# Fitting a nanobody to the strands of YigI

The binder covered a patch of neighbouring strands and a short loop on YigI, a bacterial medium/long-chain acyl-CoA thioesterase. This surface mixed hydrophobic side chains with polar and charged ones.

Target sequence: MQLELTQERLDFLEKDFRRGFIEFCGFEVLKAGKGIFASTLKIGDNHKTQDNFIHAGVIATMSDHTAGYAAYTLVPDRKRILSIEFKINFLKPAYGHALRCSSEIISQGKQIIVAQSTVFDIRDTHEKMVSRSTITLMVIDAAKLETKN

Starting nanobody: QVQLVESGGGLVQAGDSLTLSCAASGRTSSIYAMGWFRQHPGKEREFVASIDLKIDYTYYADSVKGRFTISRDDVKNMVYLQMNSLKPEDTAVYYCAAIIYTGGPRNYLNPDYWGQGTQVTVSS

Residues are numbered sequentially along each chain, not by an antibody scheme. Every structure and every gain, loss or tie described here was computed rather than measured. Each variant was built on and compared with the reference, meaning the best design so far.

At the start, the binder's CDR1 loop lay against target L30 and R100, while CDR2 reached from target V29 to the loop at D124 and T125. CDR3 crossed the strands and made backbone hydrogen bonds to target R100, T125 and E127.

## CDR1 and CDR3 across the strands and loop

Let's talk about Y32H, Y101F and Y108F. Together they were predicted to hurt binding greatly. Binder Y32 had hydrogen-bonded to target E127, binder Y101 to target S102, and binder Y108 had rested against target I122 and T125. Phenylalanine lacks tyrosine's hydroxyl and histidine is shorter, so lost polar contacts may have mattered, but the variant had no reliable pose in which to check this.

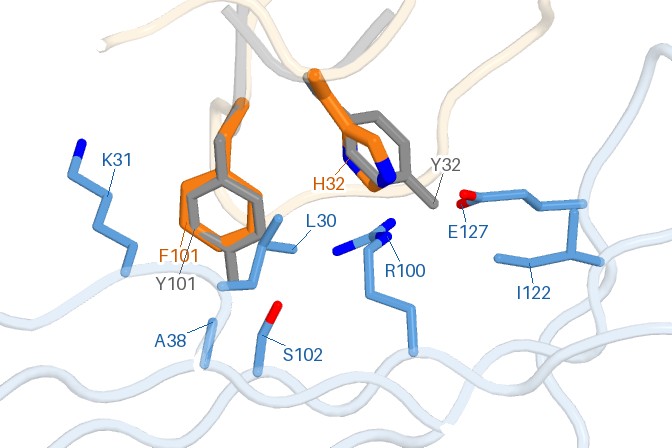
Binder mutations Y101F and Y32H, with old side chains in gray and new ones in orange, near target L30, R100, S102 and E127 in blue. Here and below, any dashes link polar atoms that lie close in one sampled model; the text counts only contacts that most of the models share.

N107I made no appreciable difference to predicted binding. Both side chains only grazed target T125, which suggested that the position contributed little directly. Some hydrogen bonds were exchanged elsewhere, and the mutation was not kept.

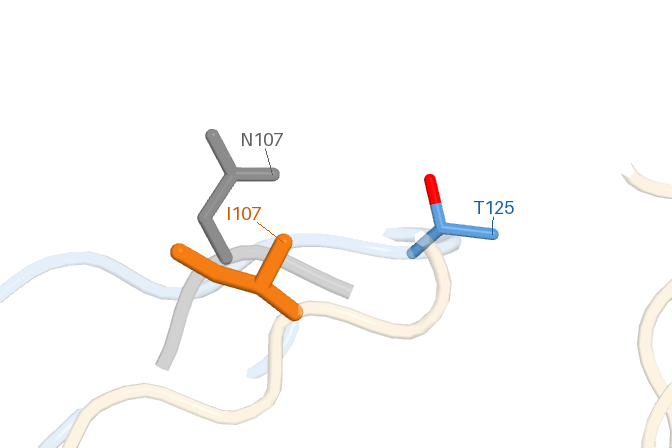
Binder mutation N107I beside target T125.

R106Y rendered the modelled binder no more or less sticky toward the target. Tyrosine added packing against target R100 and preserved the backbone hydrogen bonds to target E127, which do not require an arginine. Losses elsewhere, including the bond from binder Y57 to target D124, may have offset the gain.

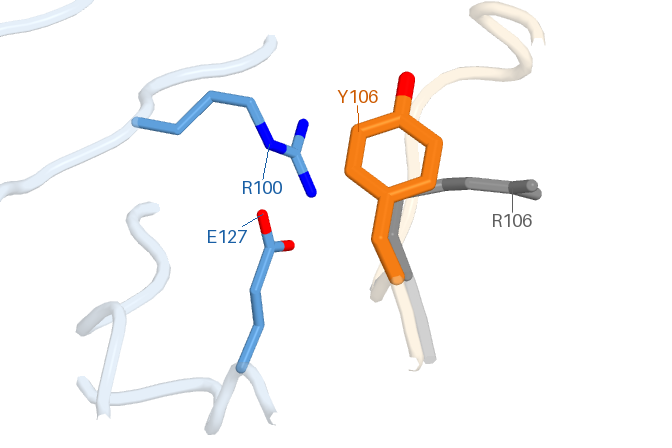
Binder mutation R106Y with target R100 and E127.

The sequence containing Y32D and G103F was predicted to bind more loosely. It removed a tyrosine that had touched target L30, R100 and E127, and put a ring where glycine had only brushed the surface. The complex could not be modelled confidently, and neither mutation could be singled out.

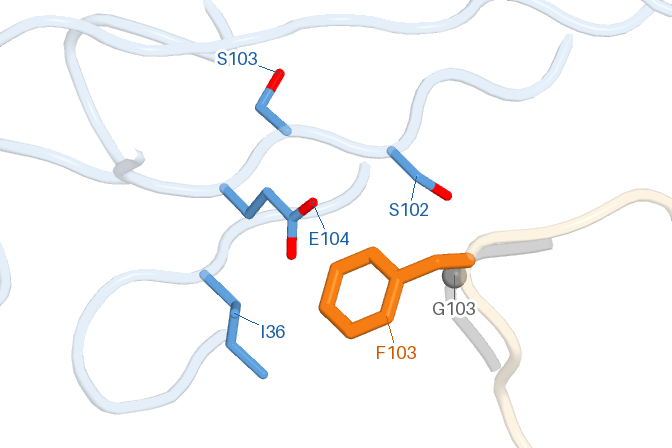
Binder mutation G103F near target I36, S102 and E104.

With Y108T, the binder likely ranked alongside the reference. Threonine gave up the ring's contact with target I122 but kept both the packing and the backbone hydrogen bond with target T125. The large ring therefore seemed dispensable, although the starting design remained the reference.

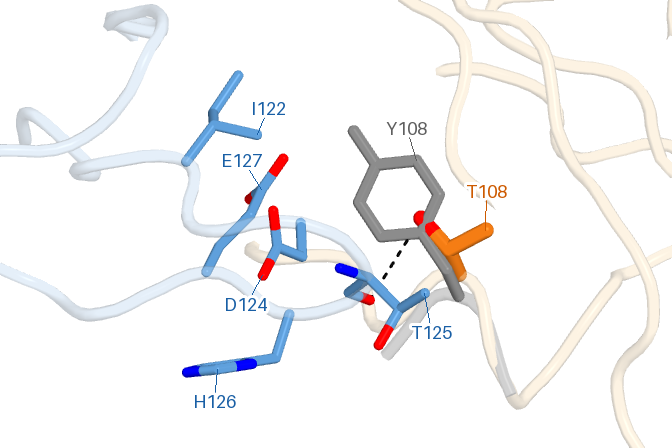
Binder mutation Y108T beside target I122, D124 and T125.

## CDR2 and its CDR3 partners

Consider I55L, Y59F and Y108G, which together were predicted to hurt binding severely. Binder I55 had leaned on target K42, and both tyrosines on the target loop. Glycine removes a side chain and frees the backbone, so it may have loosened that grip, but no dependable pose emerged to show it.

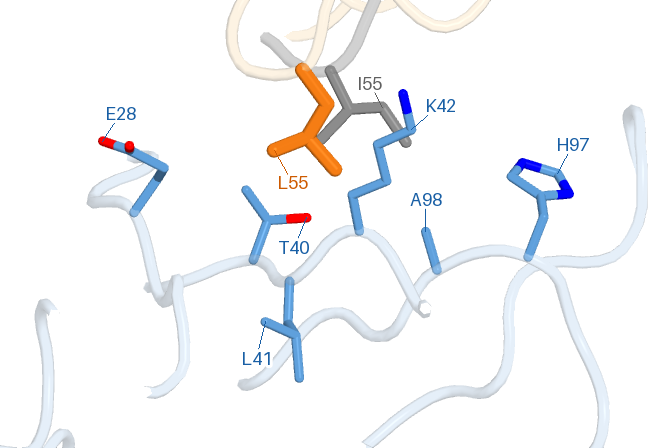
Binder mutation I55L near target T40, K42 and H97.

Y57Q with Y101I made the computed binding worse. Binder Y57 had contacted target H97 and D124, while binder Y101 had spread across target L30, K31, A38 and R100. The smaller, nonaromatic replacements might have covered these surfaces less well, though their placement was uncertain.

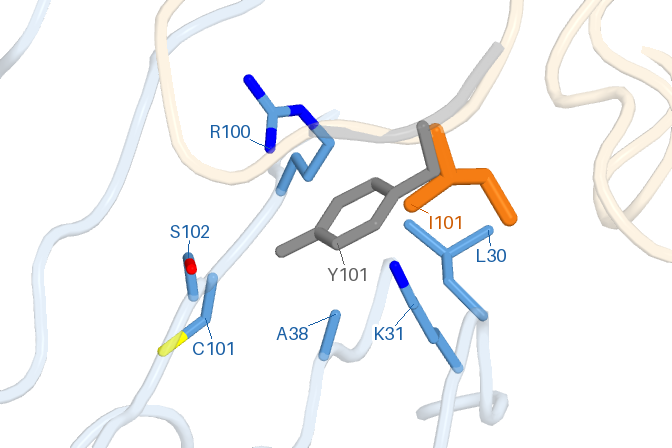
Binder mutation Y101I among target L30, K31, A38 and R100.

## The middle of CDR3 and the flanking contacts

G103F with N107D rendered the binder stickier in the prediction, and this variant became the reference. Where glycine had hardly reached the surface, binder F103 packed against target I36, S102 and E104, and its backbone hydrogen-bonded to that serine. Binder D107 made no lasting contact. A ring covering unused surface was a plausible explanation, but neither mutation was tested alone. G103F had fared worse alongside Y32D, so its company evidently mattered.

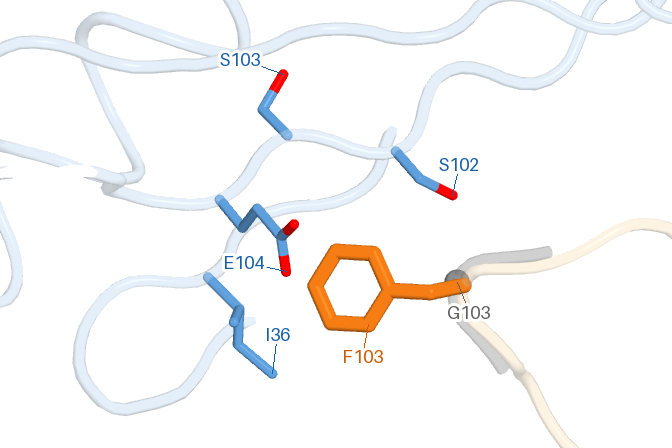
Binder mutation G103F with target I36, S102, S103 and E104.

The sequence containing G104V bound with essentially unchanged predicted tightness and was set aside. Both residues hydrogen-bonded to target R100 through the backbone, and valine added no packing of its own, although nearby contacts with target E127 rearranged.

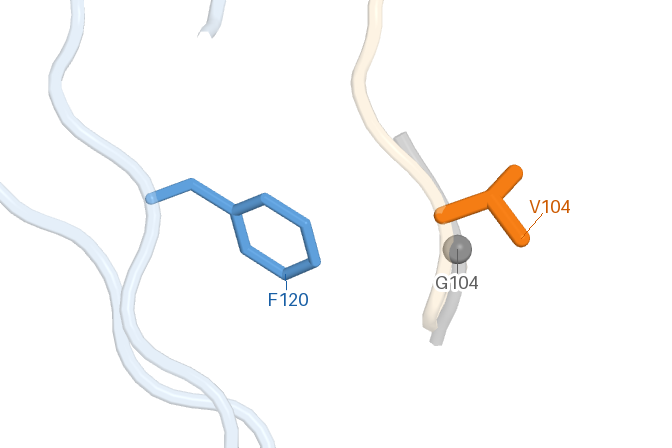
Binder mutation G104V near target F120.

With I55V and L109I, the binder likely ranked below the reference. Binder V55 touched target T40 and A98 as well as K42, whereas binder I109 lost leucine's hold on target T125. Isoleucine branches closer to the backbone, which may have spoiled that fit, but the two effects could not be separated.

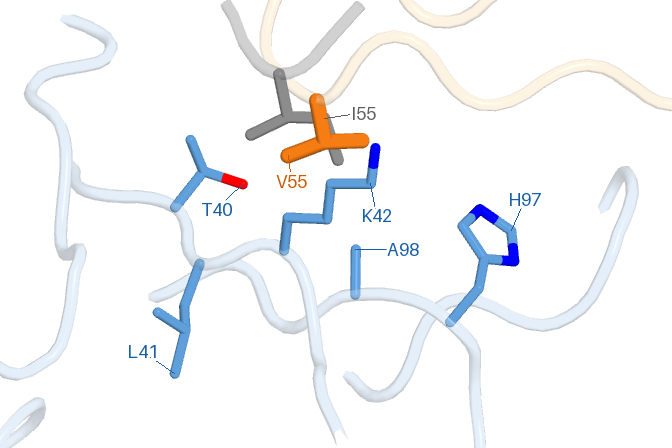
Binder mutation I55V among target T40, K42 and A98.

Now take R106L, which was predicted to help binding and was carried forward. In the reference, binder R106 formed a salt bridge with target E127 but also sat close to the positively charged target R100. Leucine packed against both without bringing a charge, so relief of repulsion may have outweighed the lost bridge. Neutral tyrosine had merely tied in the starting design, suggesting that shape or the surrounding loop also counted. In the new reference, binder F103 lay over target K31 to G33 and I36 to A38.

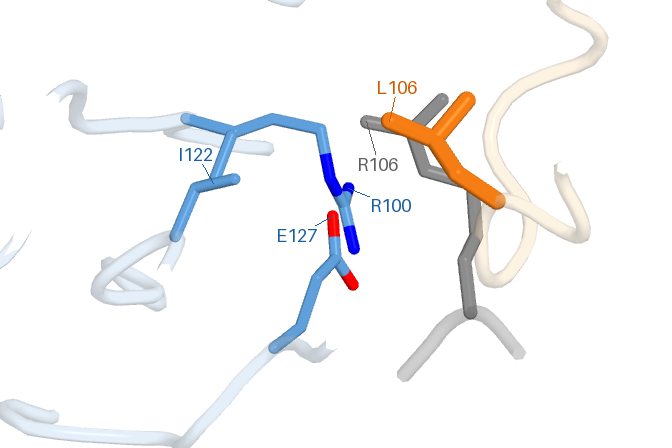
Binder mutation R106L with target R100, I122 and E127.

## The aromatic contacts and the target loop

Y57L, Y59N and F103W made the binder's expected binding worse. Binder L57 still met target H97, but binder N59 contacted only target D124, losing the tyrosine's reach to target H97 and T125. Binder W103 gained target S102 while leaving target A32 and G33. Thinner coverage of the loop or a poorer fit of the larger ring could have been responsible.

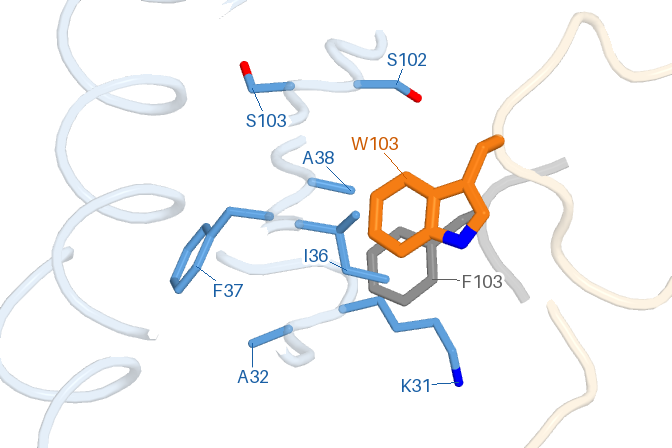
Binder mutation F103W near target K31, I36, F37, A38 and S102.

I99R, P105S and Y108T left the modelled binder less sticky. Binder position 99 had no stable target contact before or after, position 105 lost a faint one, and position 108 traded packing on target T125 for a hydrogen bond. These contacts explained little. Replacing a rigid proline or introducing a charge may instead have unsettled CDR3.

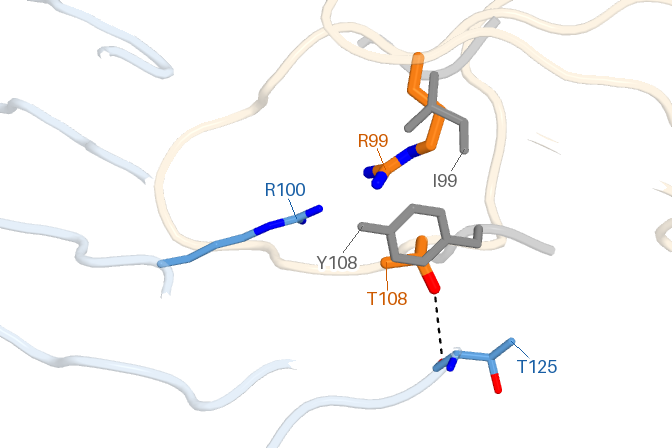
Binder mutations Y108T and I99R with target R100 and T125.

The sequence containing S30D, Y32F and L106F was computed to bind about as tightly as the reference, which stayed in place. Binder D30 and F32 made no persistent contacts, giving up a light touch on target K31 and packing on target L30. Binder F106 kept target R100 and reached target L30 and I122 instead of E127, perhaps compensating.

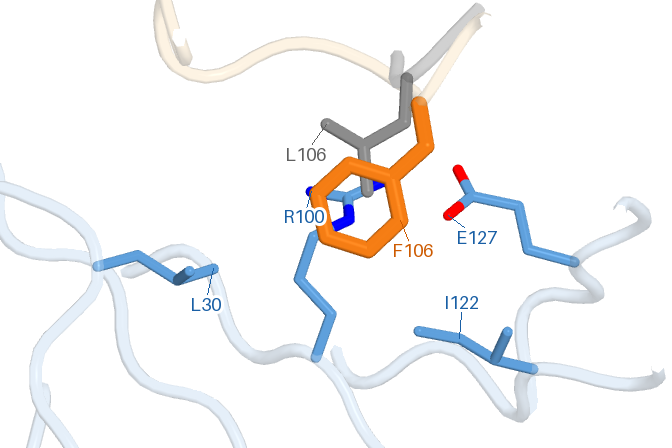
Binder mutation L106F among target L30, R100, I122 and E127.

With Y32F, I55Q and F103V, the binder likely ranked far below the reference. Binder F32 stayed on target L30, and position 55 moved from target K42 to T40. Binder V103 contacted only target S102, abandoning the broad patch beneath the ring. Valine was plausibly too small, but the whole pose also shifted, so the cause could not be pinned on one mutation.

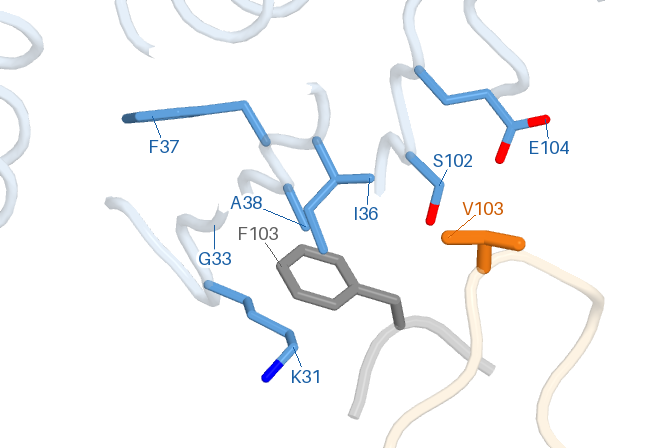
Binder mutation F103V near target K31, I36, A38 and S102.

Let's turn to Y32D, Y59M and P105T. Together they were predicted to help binding, and all were kept. Binder D32 still touched target L30. Flexible binder M59 lay against target D124 and T125 while giving up H97, and binder T105 packed against target E127, which proline had only skimmed. Elsewhere, binder F47 gained target T125 and binder I55 gained target E28 and T40, while binder K54 let go of target V29 and L30. The benefit may have come from this overall resettling. Y32D had earlier belonged to a losing pair, another reason to judge mutations in context.

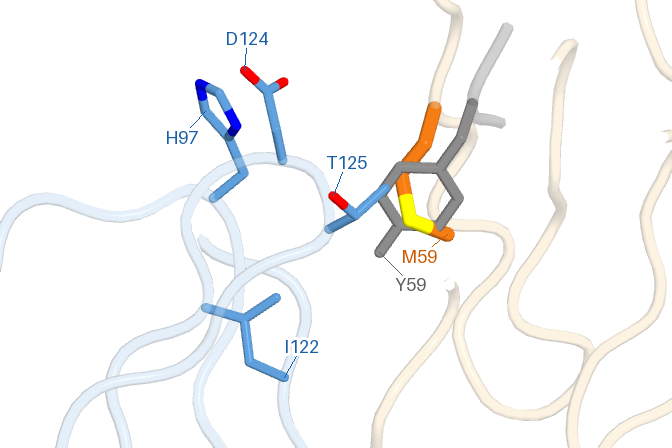
Binder mutation Y59M with target H97, I122, D124 and T125.

## The interface as a whole

The best design carried Y32D, Y59M, G103F, P105T, R106L and N107D. It was predicted to bind far better than the starting nanobody, with moderate confidence in the modelled interface.

Final nanobody: QVQLVESGGGLVQAGDSLTLSCAASGRTSSIDAMGWFRQHPGKEREFVASIDLKIDYTMYADSVKGRFTISRDDVKNMVYLQMNSLKPEDTAVYYCAAIIYTFGTLDYLNPDYWGQGTQVTVSS

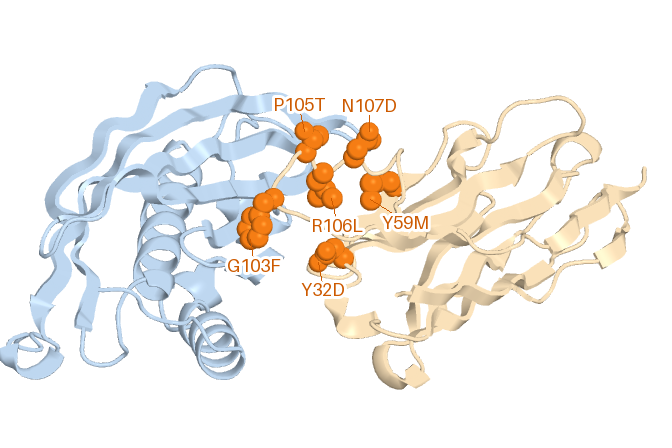
The final complex, with the target in pale blue, the binder in pale orange and side chains that differ from the start as orange spheres.

On the strands, the predictions favored aromatic coverage, with binder Y101 over target L30, K31, A38 and R100, and binder F103 on the adjoining patch around target I36. Beside target R100 they favored an uncharged leucine at binder position 106, with CDR3 backbone hydrogen bonds to target R100 and E127.

At the edges, they favored binder I55 against target T40 and K42, and binder Y57 against target H97 and D124. Hydrophobic and aromatic side chains at binder positions 47, 59, 108 and 109 surrounded target T125. Binder positions 104, 107 and 108 each tolerated a single substitution.

The predictions argued against a positive charge next to target R100. They also disfavored variants that replaced binder I55, Y57, Y101, F103 or L109, or put glycine at 108, although each of those changes was tested only in combination with others.